# Tuning a helical minibinder against an anti-sigma factor antagonist

The starting design is a 74-residue minibinder that lays helices 1 and 3 against a mostly helical face of an anti-sigma factor antagonist from Petrotogaceae. All structures and binding outcomes here are computed predictions, not assay measurements.

Target: MKKEIYGNSATIFLQGRIDITNSEELRDELNELAENGIKRIFIDMSKLDYIDSSGLGRILYFFMNYKKKGGSMELHNVRNENVKKVIEIVKLDKIIPVREYDVE

Starting binder: DDEEEEEEEVYRSLLDLMRMLAEQVGDPYFIDLVDRVERMFEENDEDADDEAFRVLQLLLDKVLKKELEKERRQ

Computed backbone of the complex, before any changes:
Amino acid sequence: MKKEIYGNSATIFLQGRIDITNSEELRDELNELAENGIKRIFIDMSKLDYIDSSGLGRILYFFMNYKKKGGSMELHNVRNENVKKVIEIVKLDKIIPVREYDVE
Amino acid sequence: DDEEEEEEEVYRSLLDLMRMLAEQVGDPYFIDLVDRVERMFEENDEDADDEAFRVLQLLLDKVLKKELEKERRQ
């Protein structure tokens, strides 16, 4: 997973699939950012084509604990229609801010 | 004092999410699981956080499998 760090903010770029084969990597990347003092995390989903309960669970569980410690997290640029559906099914957008960037 | 309020908000938000997911599954067994997690938090059970994560992941799995399997069968 690609990540970019900007001061006390960071973006993790998801691409392809997040499932049981790599959801622990996502957990580890998120935990590392928090351990390093990052206060704002953005998860870019523009190239994400699939996510299941293992990926969603890692994101939600991390978010709840991260917010408790003063951190903030947002999901950015959800483009894939199946991923949008999954997010709506579990109501993730009612819990974590979901934003899209417009080109004007 | 603000820290204590934030812990209660996270705890209540997590339980609210888990109940919403359990209702989406539509099986009362999962409502009972969420009620157990709530009791563990109320009793300050040291395993409450681990159990909450386990139940959360299980609920997400059940909801997603139910909805995605409907799509594949059609």
């Amino acid at each position: 997973m690609k990540k970019e760090i900007y001061g006390n903010s960071a973006t993790i770029f998801l691409q392809g699939r997040i499932d049981i084969t790599n959801s622990e990597e996502l957990r580890d990347e998120l935990n590392e950012l928090a351990e390093n003092g990052i206060k704002r995390i953005f998860i870019d989903m523009s190239k994400l084509d699939y996510i299941d309960s293992s990926g969603l669970g890692r994101i939600l569980y991390f978010f709840m604990n991260y917010k408790k410690k003063g951190g903030s997290m947002e999901l950015h640029n959800v483009r894939n229609e199946n991923v949008k559906k999954v997010i709506e099914i579990v109501k993730l957008d009612k819990i974590i801010p979901v934003r899209e960037y417009d080109v004007e | 004092d603000d820290e204590e309020e934030e812990e209660e908000e996270v705890y209540r938000s997590l339980l609210d999410l888990m109940r919403m997911l359990a209702e989406q599954v539509g099986d009362p067994y999962f409502i009972d699981l969420v009620d157990r997690v709530e009791r563990m938090f109320e009793e300050n059970d040291e395993d409450a956080d681990d159990e909450a994560f386990r139940v959360l992941q299980l609920l997400l799995d059940k909801v997603l499998k139910k909805e995605l399997e409907k799509e594949r069968r059609q």

Binder L17, L21, L60 and L64 meet a hydrophobic patch that includes target L56, L60, V86, I89, V90 and I95. Binder F53 and L56 lie against target Y61, E7 and V10 reach target K68, and E71 forms a salt bridge with target K85. Each trial modifies the template, meaning the best design so far.

## Trial 1: position 61

The swap is D to N at position 61, where the aspartate grazes target S53. Carrying it, the binder is essentially unchanged in predicted binding, so the template stays.

N61 makes the same light contact, suggesting that the charge matters little here.

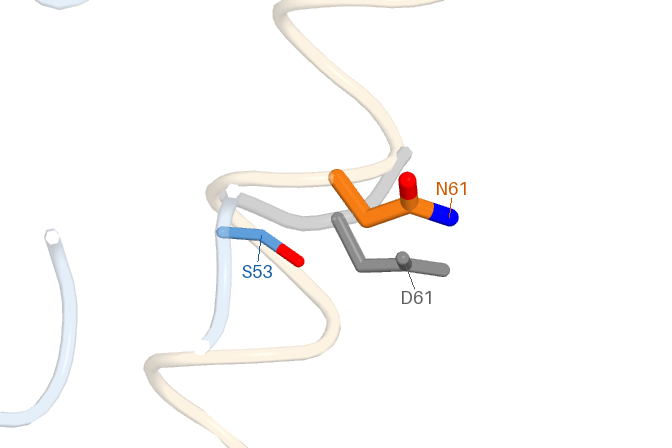
D to N at position 61 beside target S53, with the old side chain gray, the new one orange and target residues blue. Throughout, dashed lines are the polar contacts of just the one model drawn; the description keeps to bonds found in a majority of the models.

## Trial 2: positions 24, 49 and 53

The swaps are Q to M at position 24, D to N at 49 and F to G at 53. Q24 hydrogen-bonds to the target I89 backbone, D49 brushes target Y61, and F53 covers target G57, R58 and Y61. The computed binding call is no real change, and none is kept.

M24 rests on target K91, the N49 backbone hydrogen-bonds to target Y61, and G53 hardly reaches that ring. Either the phenylalanine contributes little or the new contacts offset its loss.

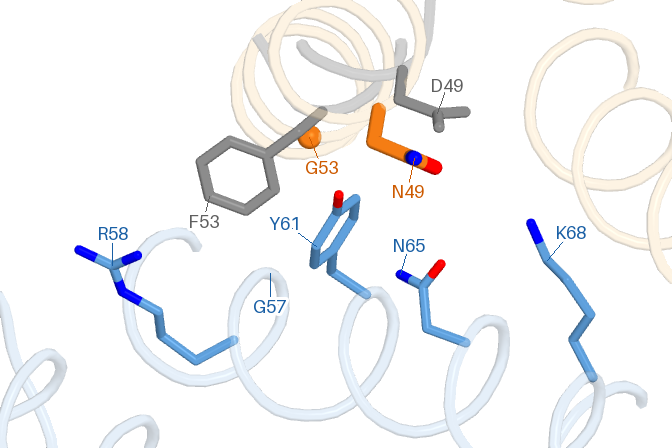
F to G at position 53 and D to N at 49, with target G57, R58, Y61, N65 and K68.

## Trial 3: positions 13, 24 and 57

Next come S to F at position 13, Q to W at 24 and Q to Y at 57. S13 skims target M64, Q24 bonds to the target I89 backbone, and Q57 skims target S53 and S54. With these installed, the binder is predicted to be far inferior, and the template stands.

The model cannot place this binder reliably. Three new aromatics may crowd the interface, but none can be singled out.

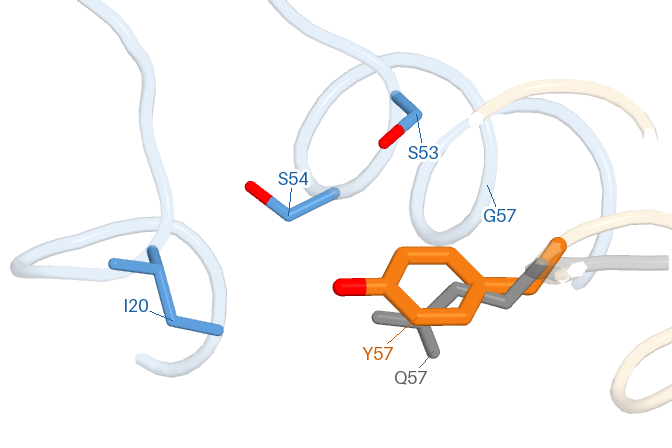
Q to Y at position 57, with target I20, S53, S54 and G57.

## Trial 4: position 49

D to I at position 49 replaces the aspartate that brushes target Y61. Once it is made, the binder is expected to grip more loosely than the template, so it is dropped.

I49 finds no lasting contact. This spot probably suits a small polar group better than a branched hydrocarbon.

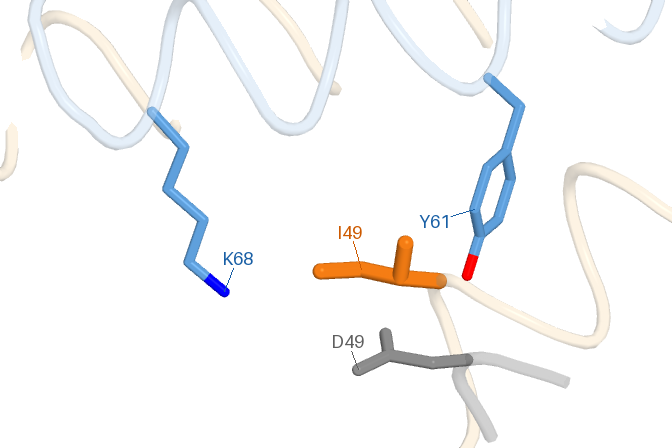
D to I at position 49, with target Y61 and K68.

## Trial 5: position 67

E to K at position 67 reverses the charge of a residue lying against target I89. Predicted binding is about unchanged, and the template keeps its glutamate.

K67 also leans on target I89, though binder Q24 loses its backbone hydrogen bond. The aliphatic stem common to glutamate and lysine likely supplies the contact.

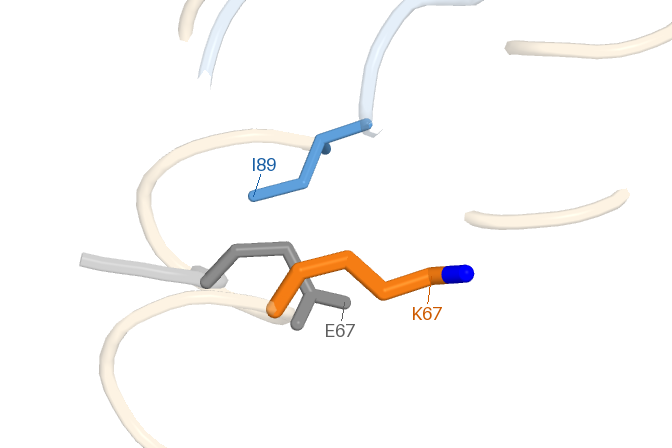
E to K at position 67 beside target I89.

## Trial 6: positions 6, 49 and 57

The swaps are E to S at position 6, D to N at 49 and Q to L at 57. The old residues only graze the target, at K68, Y61 and S53/S54 respectively. The modelled call is no change, so nothing carries forward.

The replacements stay just as marginal, with L57 also brushing target G57. Trading one glancing contact for another seems to achieve little.

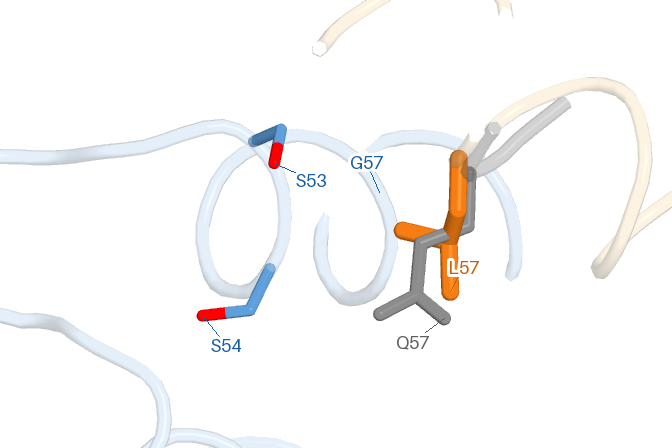
Q to L at position 57, with target S53, S54 and G57.

## Trial 7: position 53

F to Y at position 53 adds a hydroxyl to the ring covering target G57, R58 and Y61. With it installed, the design is predicted to be a superior binder and becomes the template.

Y53 keeps those contacts and adds hydrogen bonds to target R58 and the target S54 backbone. Binder D49 also gains one to target Y61. The likely benefit is polar anchoring at no cost in packing.

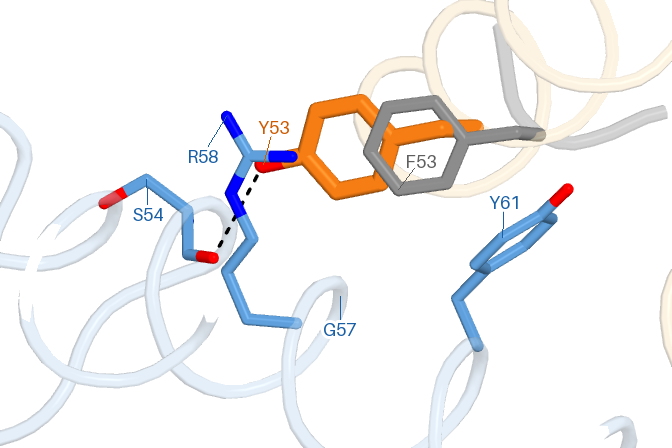
F to Y at position 53, with target S54, G57, R58 and Y61.

## Trial 8: position 56

The swap is L to M at position 56, where the leucine now touches target L60 and Y61. The modelled grip is looser than the template's, so leucine stays.

M56 retains target L60 but lets go of Y61, and binder Y53 loses its bond to the target S54 backbone. Branched leucine may brace this region better than flexible methionine.

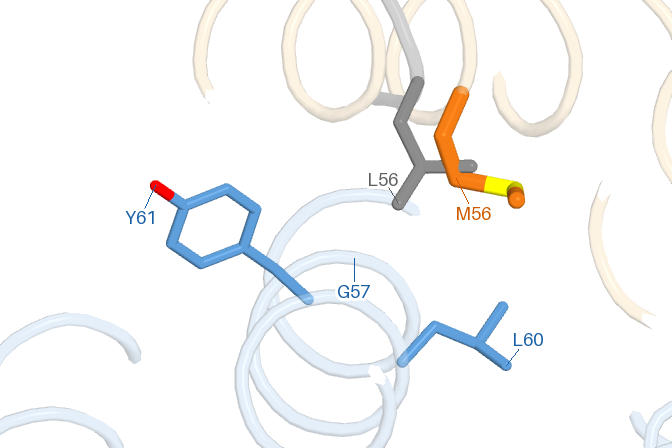
L to M at position 56, with target G57, L60 and Y61.

## Trial 9: positions 17, 49 and 53

Here we have L to Y at position 17, D to N at 49 and Y to G at 53. L17 contacts target L60, M64 and I95, D49 hydrogen-bonds to target Y61, and Y53 engages target S54, G57, R58 and Y61. Carrying all three, the binder is improved in predicted binding and becomes the template.

Y17 keeps target L60 and I95 while hydrogen-bonding to the target V90 backbone. N49 bonds to target K68 and binder D50 picks up target Y61, which G53 only skims. Y17 is a plausible contributor, since N49 and G53 also appear in neutral trial 2, but it is never tested alone.

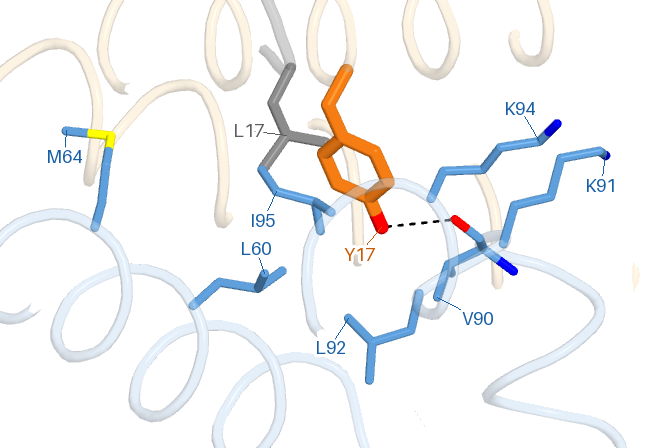
L to Y at position 17, with target L60, M64, V90, K91, L92, K94 and I95.

## Trial 10: position 64

L to F at position 64 enlarges a residue nestled against target S53, V86, I89 and V90. The computed call is a loss, and the swap is discarded.

F64 touches target D52, S53 and V86 but gives up I89 and V90. The rigid ring apparently cannot settle where leucine fits.

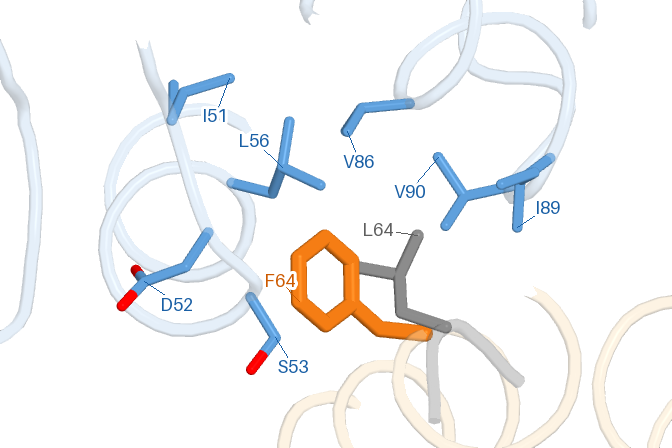
L to F at position 64, with target I51, D52, S53, L56, V86, I89 and V90.

## Trial 11: position 61

The swap is D to T at position 61, whose aspartate now hydrogen-bonds to target S53. The result is predicted to be an equivalent binder, leaving the template in place.

T61 preserves the bond. Together with trial 1, this suggests that several small polar residues serve equally well.

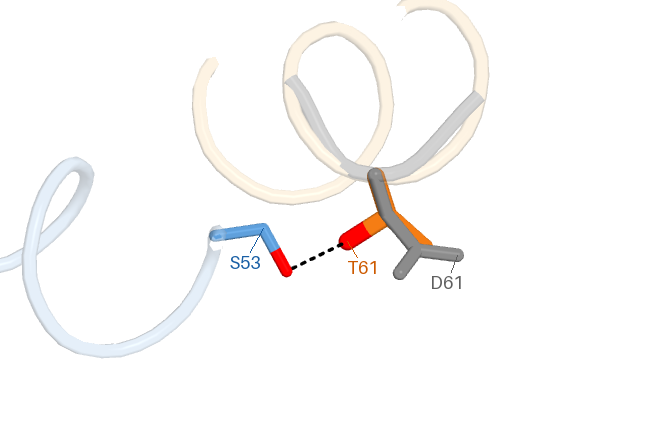
D to T at position 61 beside target S53.

## Trial 12: positions 7, 68 and 71

The swaps are E to Q at position 7, L to Q at 68 and E to M at 71. E7 lies against target K68, L68 against target I89, and E71 pairs with target K85. The binder is expected to grip about as tightly as the template, which is retained.

Q7 keeps its contact, Q68 disengages, and M71 only grazes target K85. The salt bridge appears dispensable, perhaps because water competes for such exposed charges.

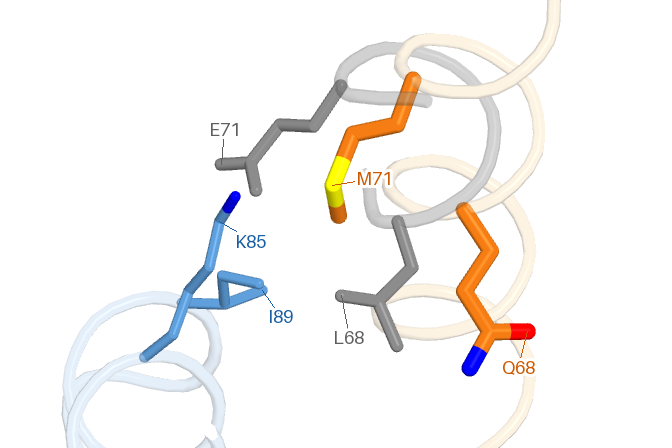
E to M at position 71 and L to Q at 68, with target K85 and I89.

## Trial 13: position 60

L to Q at position 60 changes a residue seated among target S53, L56, L60 and V90. Predicted binding is severely impaired, so leucine remains.

Q60 still touches target L56 and V90 and hydrogen-bonds to the target G57 backbone, but it loses target S53 and L60. That bond probably cannot repay the cost of burying an amide in a greasy patch.

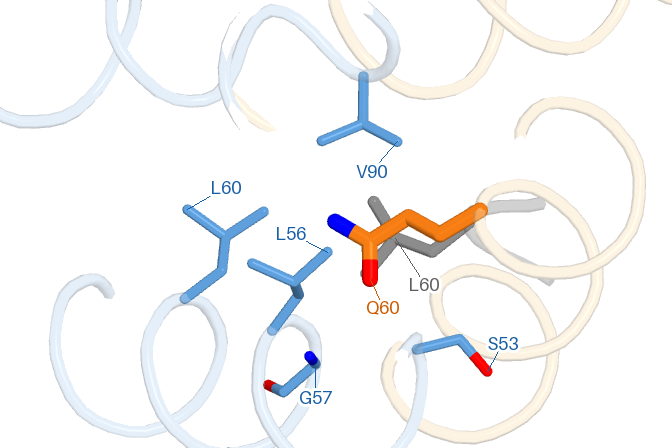
L to Q at position 60, with target S53, L56, G57, L60 and V90.

## Trial 14: positions 21, 49 and 60

The swaps are L to I at position 21, N to R at 49 and L to N at 60. L21 touches target V90, N49 bonds to target K68, and binder L60 sits in the hydrophobic patch. The modelled call is a large loss, and none is adopted.

I21 contacts target V90 and K91, R49 brings positive charge close to target K68, and N60 retains only target V90. Trial 13 makes the polar residue at 60 a strong suspect, though repulsion may add to the damage.

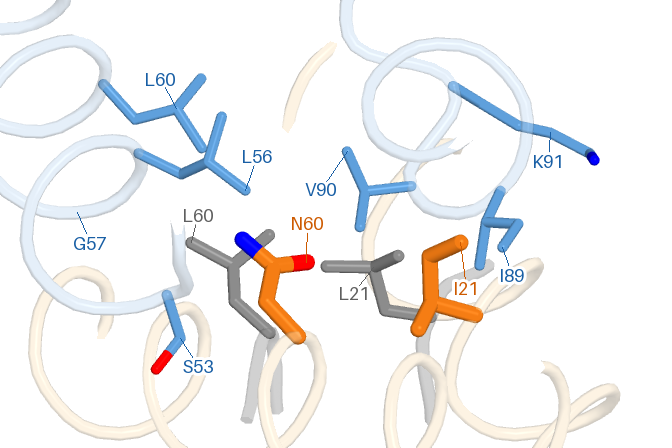
L to N at position 60 and L to I at 21, with target S53, L56, G57, L60, I89, V90 and K91.

## Trial 15: position 6

E to R at position 6 replaces a glutamate with no stable target contact. With it installed, the binder is predicted to be superior and takes over as the template.

R6 hydrogen-bonds to the backbone of target K67 and K68 and rests on target G70. Despite the nearby lysines, arginine probably suits this spot because it can reach the free carbonyls at the end of the target helix.

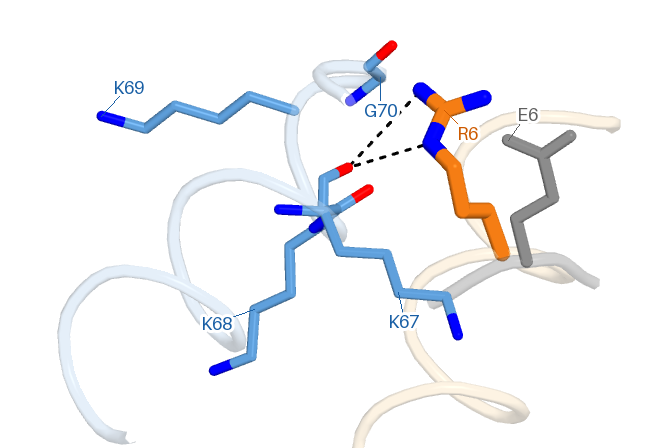
E to R at position 6, with target K67, K68, K69 and G70.

## Trial 16: positions 14, 52 and 72

The swaps are L to M at position 14, A to L at 52 and R to A at 72. L14 touches target M64, while the other two have no consistent contact. Once these are made, the predicted grip is tighter, and this becomes the template.

M14 spans target L60, M64 and I95, L52 also meets target M64, and A72 remains uninvolved. Fuller hydrophobic coverage is the likely reason, though the credit cannot be divided.

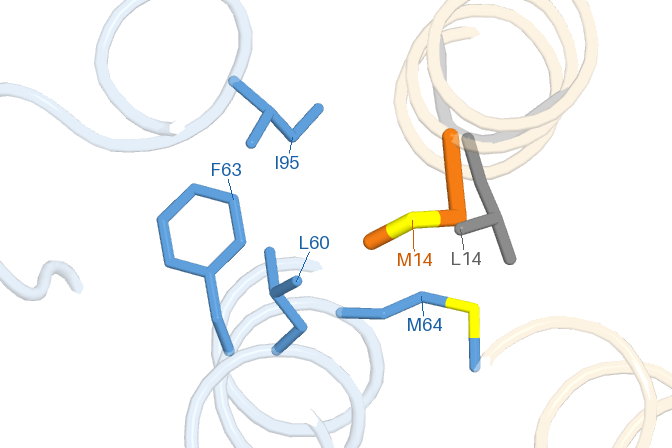
L to M at position 14, with target L60, F63, M64 and I95.

## Trial 17: positions 10, 13 and 21

The swaps are V to A at position 10, S to G at 13 and L to E at 21. V10 contacts target M64, K67 and K68, S13 skims target I95, and L21 touches target V90. Carrying these, the binder is greatly impaired in predicted binding, so the template holds.

The binder shifts position. A10 only brushes target K94 and I95, G13 and E21 disengage, and binder R6 loses target K68 and G70. Lost hydrophobic packing and a helix-weakening glycine could both contribute.

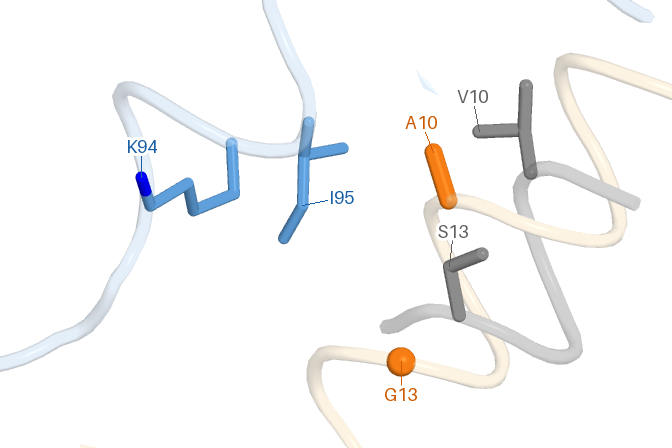
V to A at position 10 and S to G at 13, with the old binder overlaid on the new pose near target K94 and I95.

## What this target wants

The best design is the trial 16 template, predicted to bind far better than the start through a confidently modelled interface. It carries R6, M14, Y17, N49, L52, G53 and A72.

Final binder: DDEEEREEEVYRSMLDYMRMLAEQVGDPYFIDLVDRVERMFEENDEDANDELGRVLQLLLDKVLKKELEKEARQ

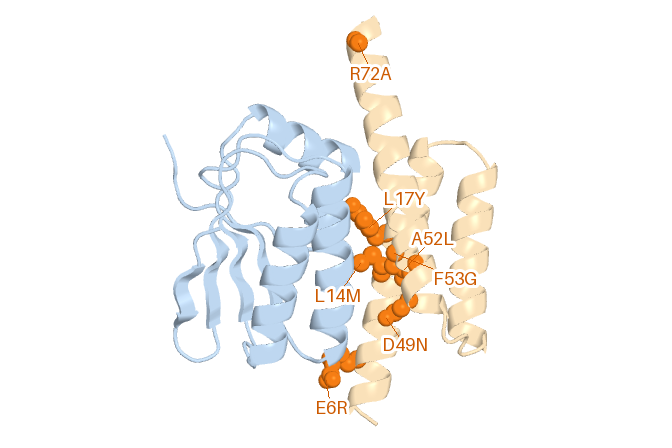
The final complex, with the target pale blue, the binder pale orange and side chains that differ from the start as orange spheres.

The predictions favor a closely fitted hydrophobic center, with leucines at binder positions 56, 60 and 64 facing target L56, L60, V86, I89 and V90. Binder V10, M14, L21 and L52 extend that surface across target M64, I95 and V90, although their support comes from combined swaps.

Around it, they favor side chains that reach the target backbone: arginine at binder position 6 and probably tyrosine at 17. Tyrosine beats phenylalanine at 53, yet glycine works there alongside Y17 and N49. Small polar residues suit 49 and 61, while the charges at 7, 67 and 71 look negotiable.

Above all, the predictions argue against polar residues at binder position 60. They also disfavor phenylalanine at 64, methionine at 56, isoleucine at 49, the combined aromatics at 13, 24 and 57, and stripping hydrophobic contacts from helix 1.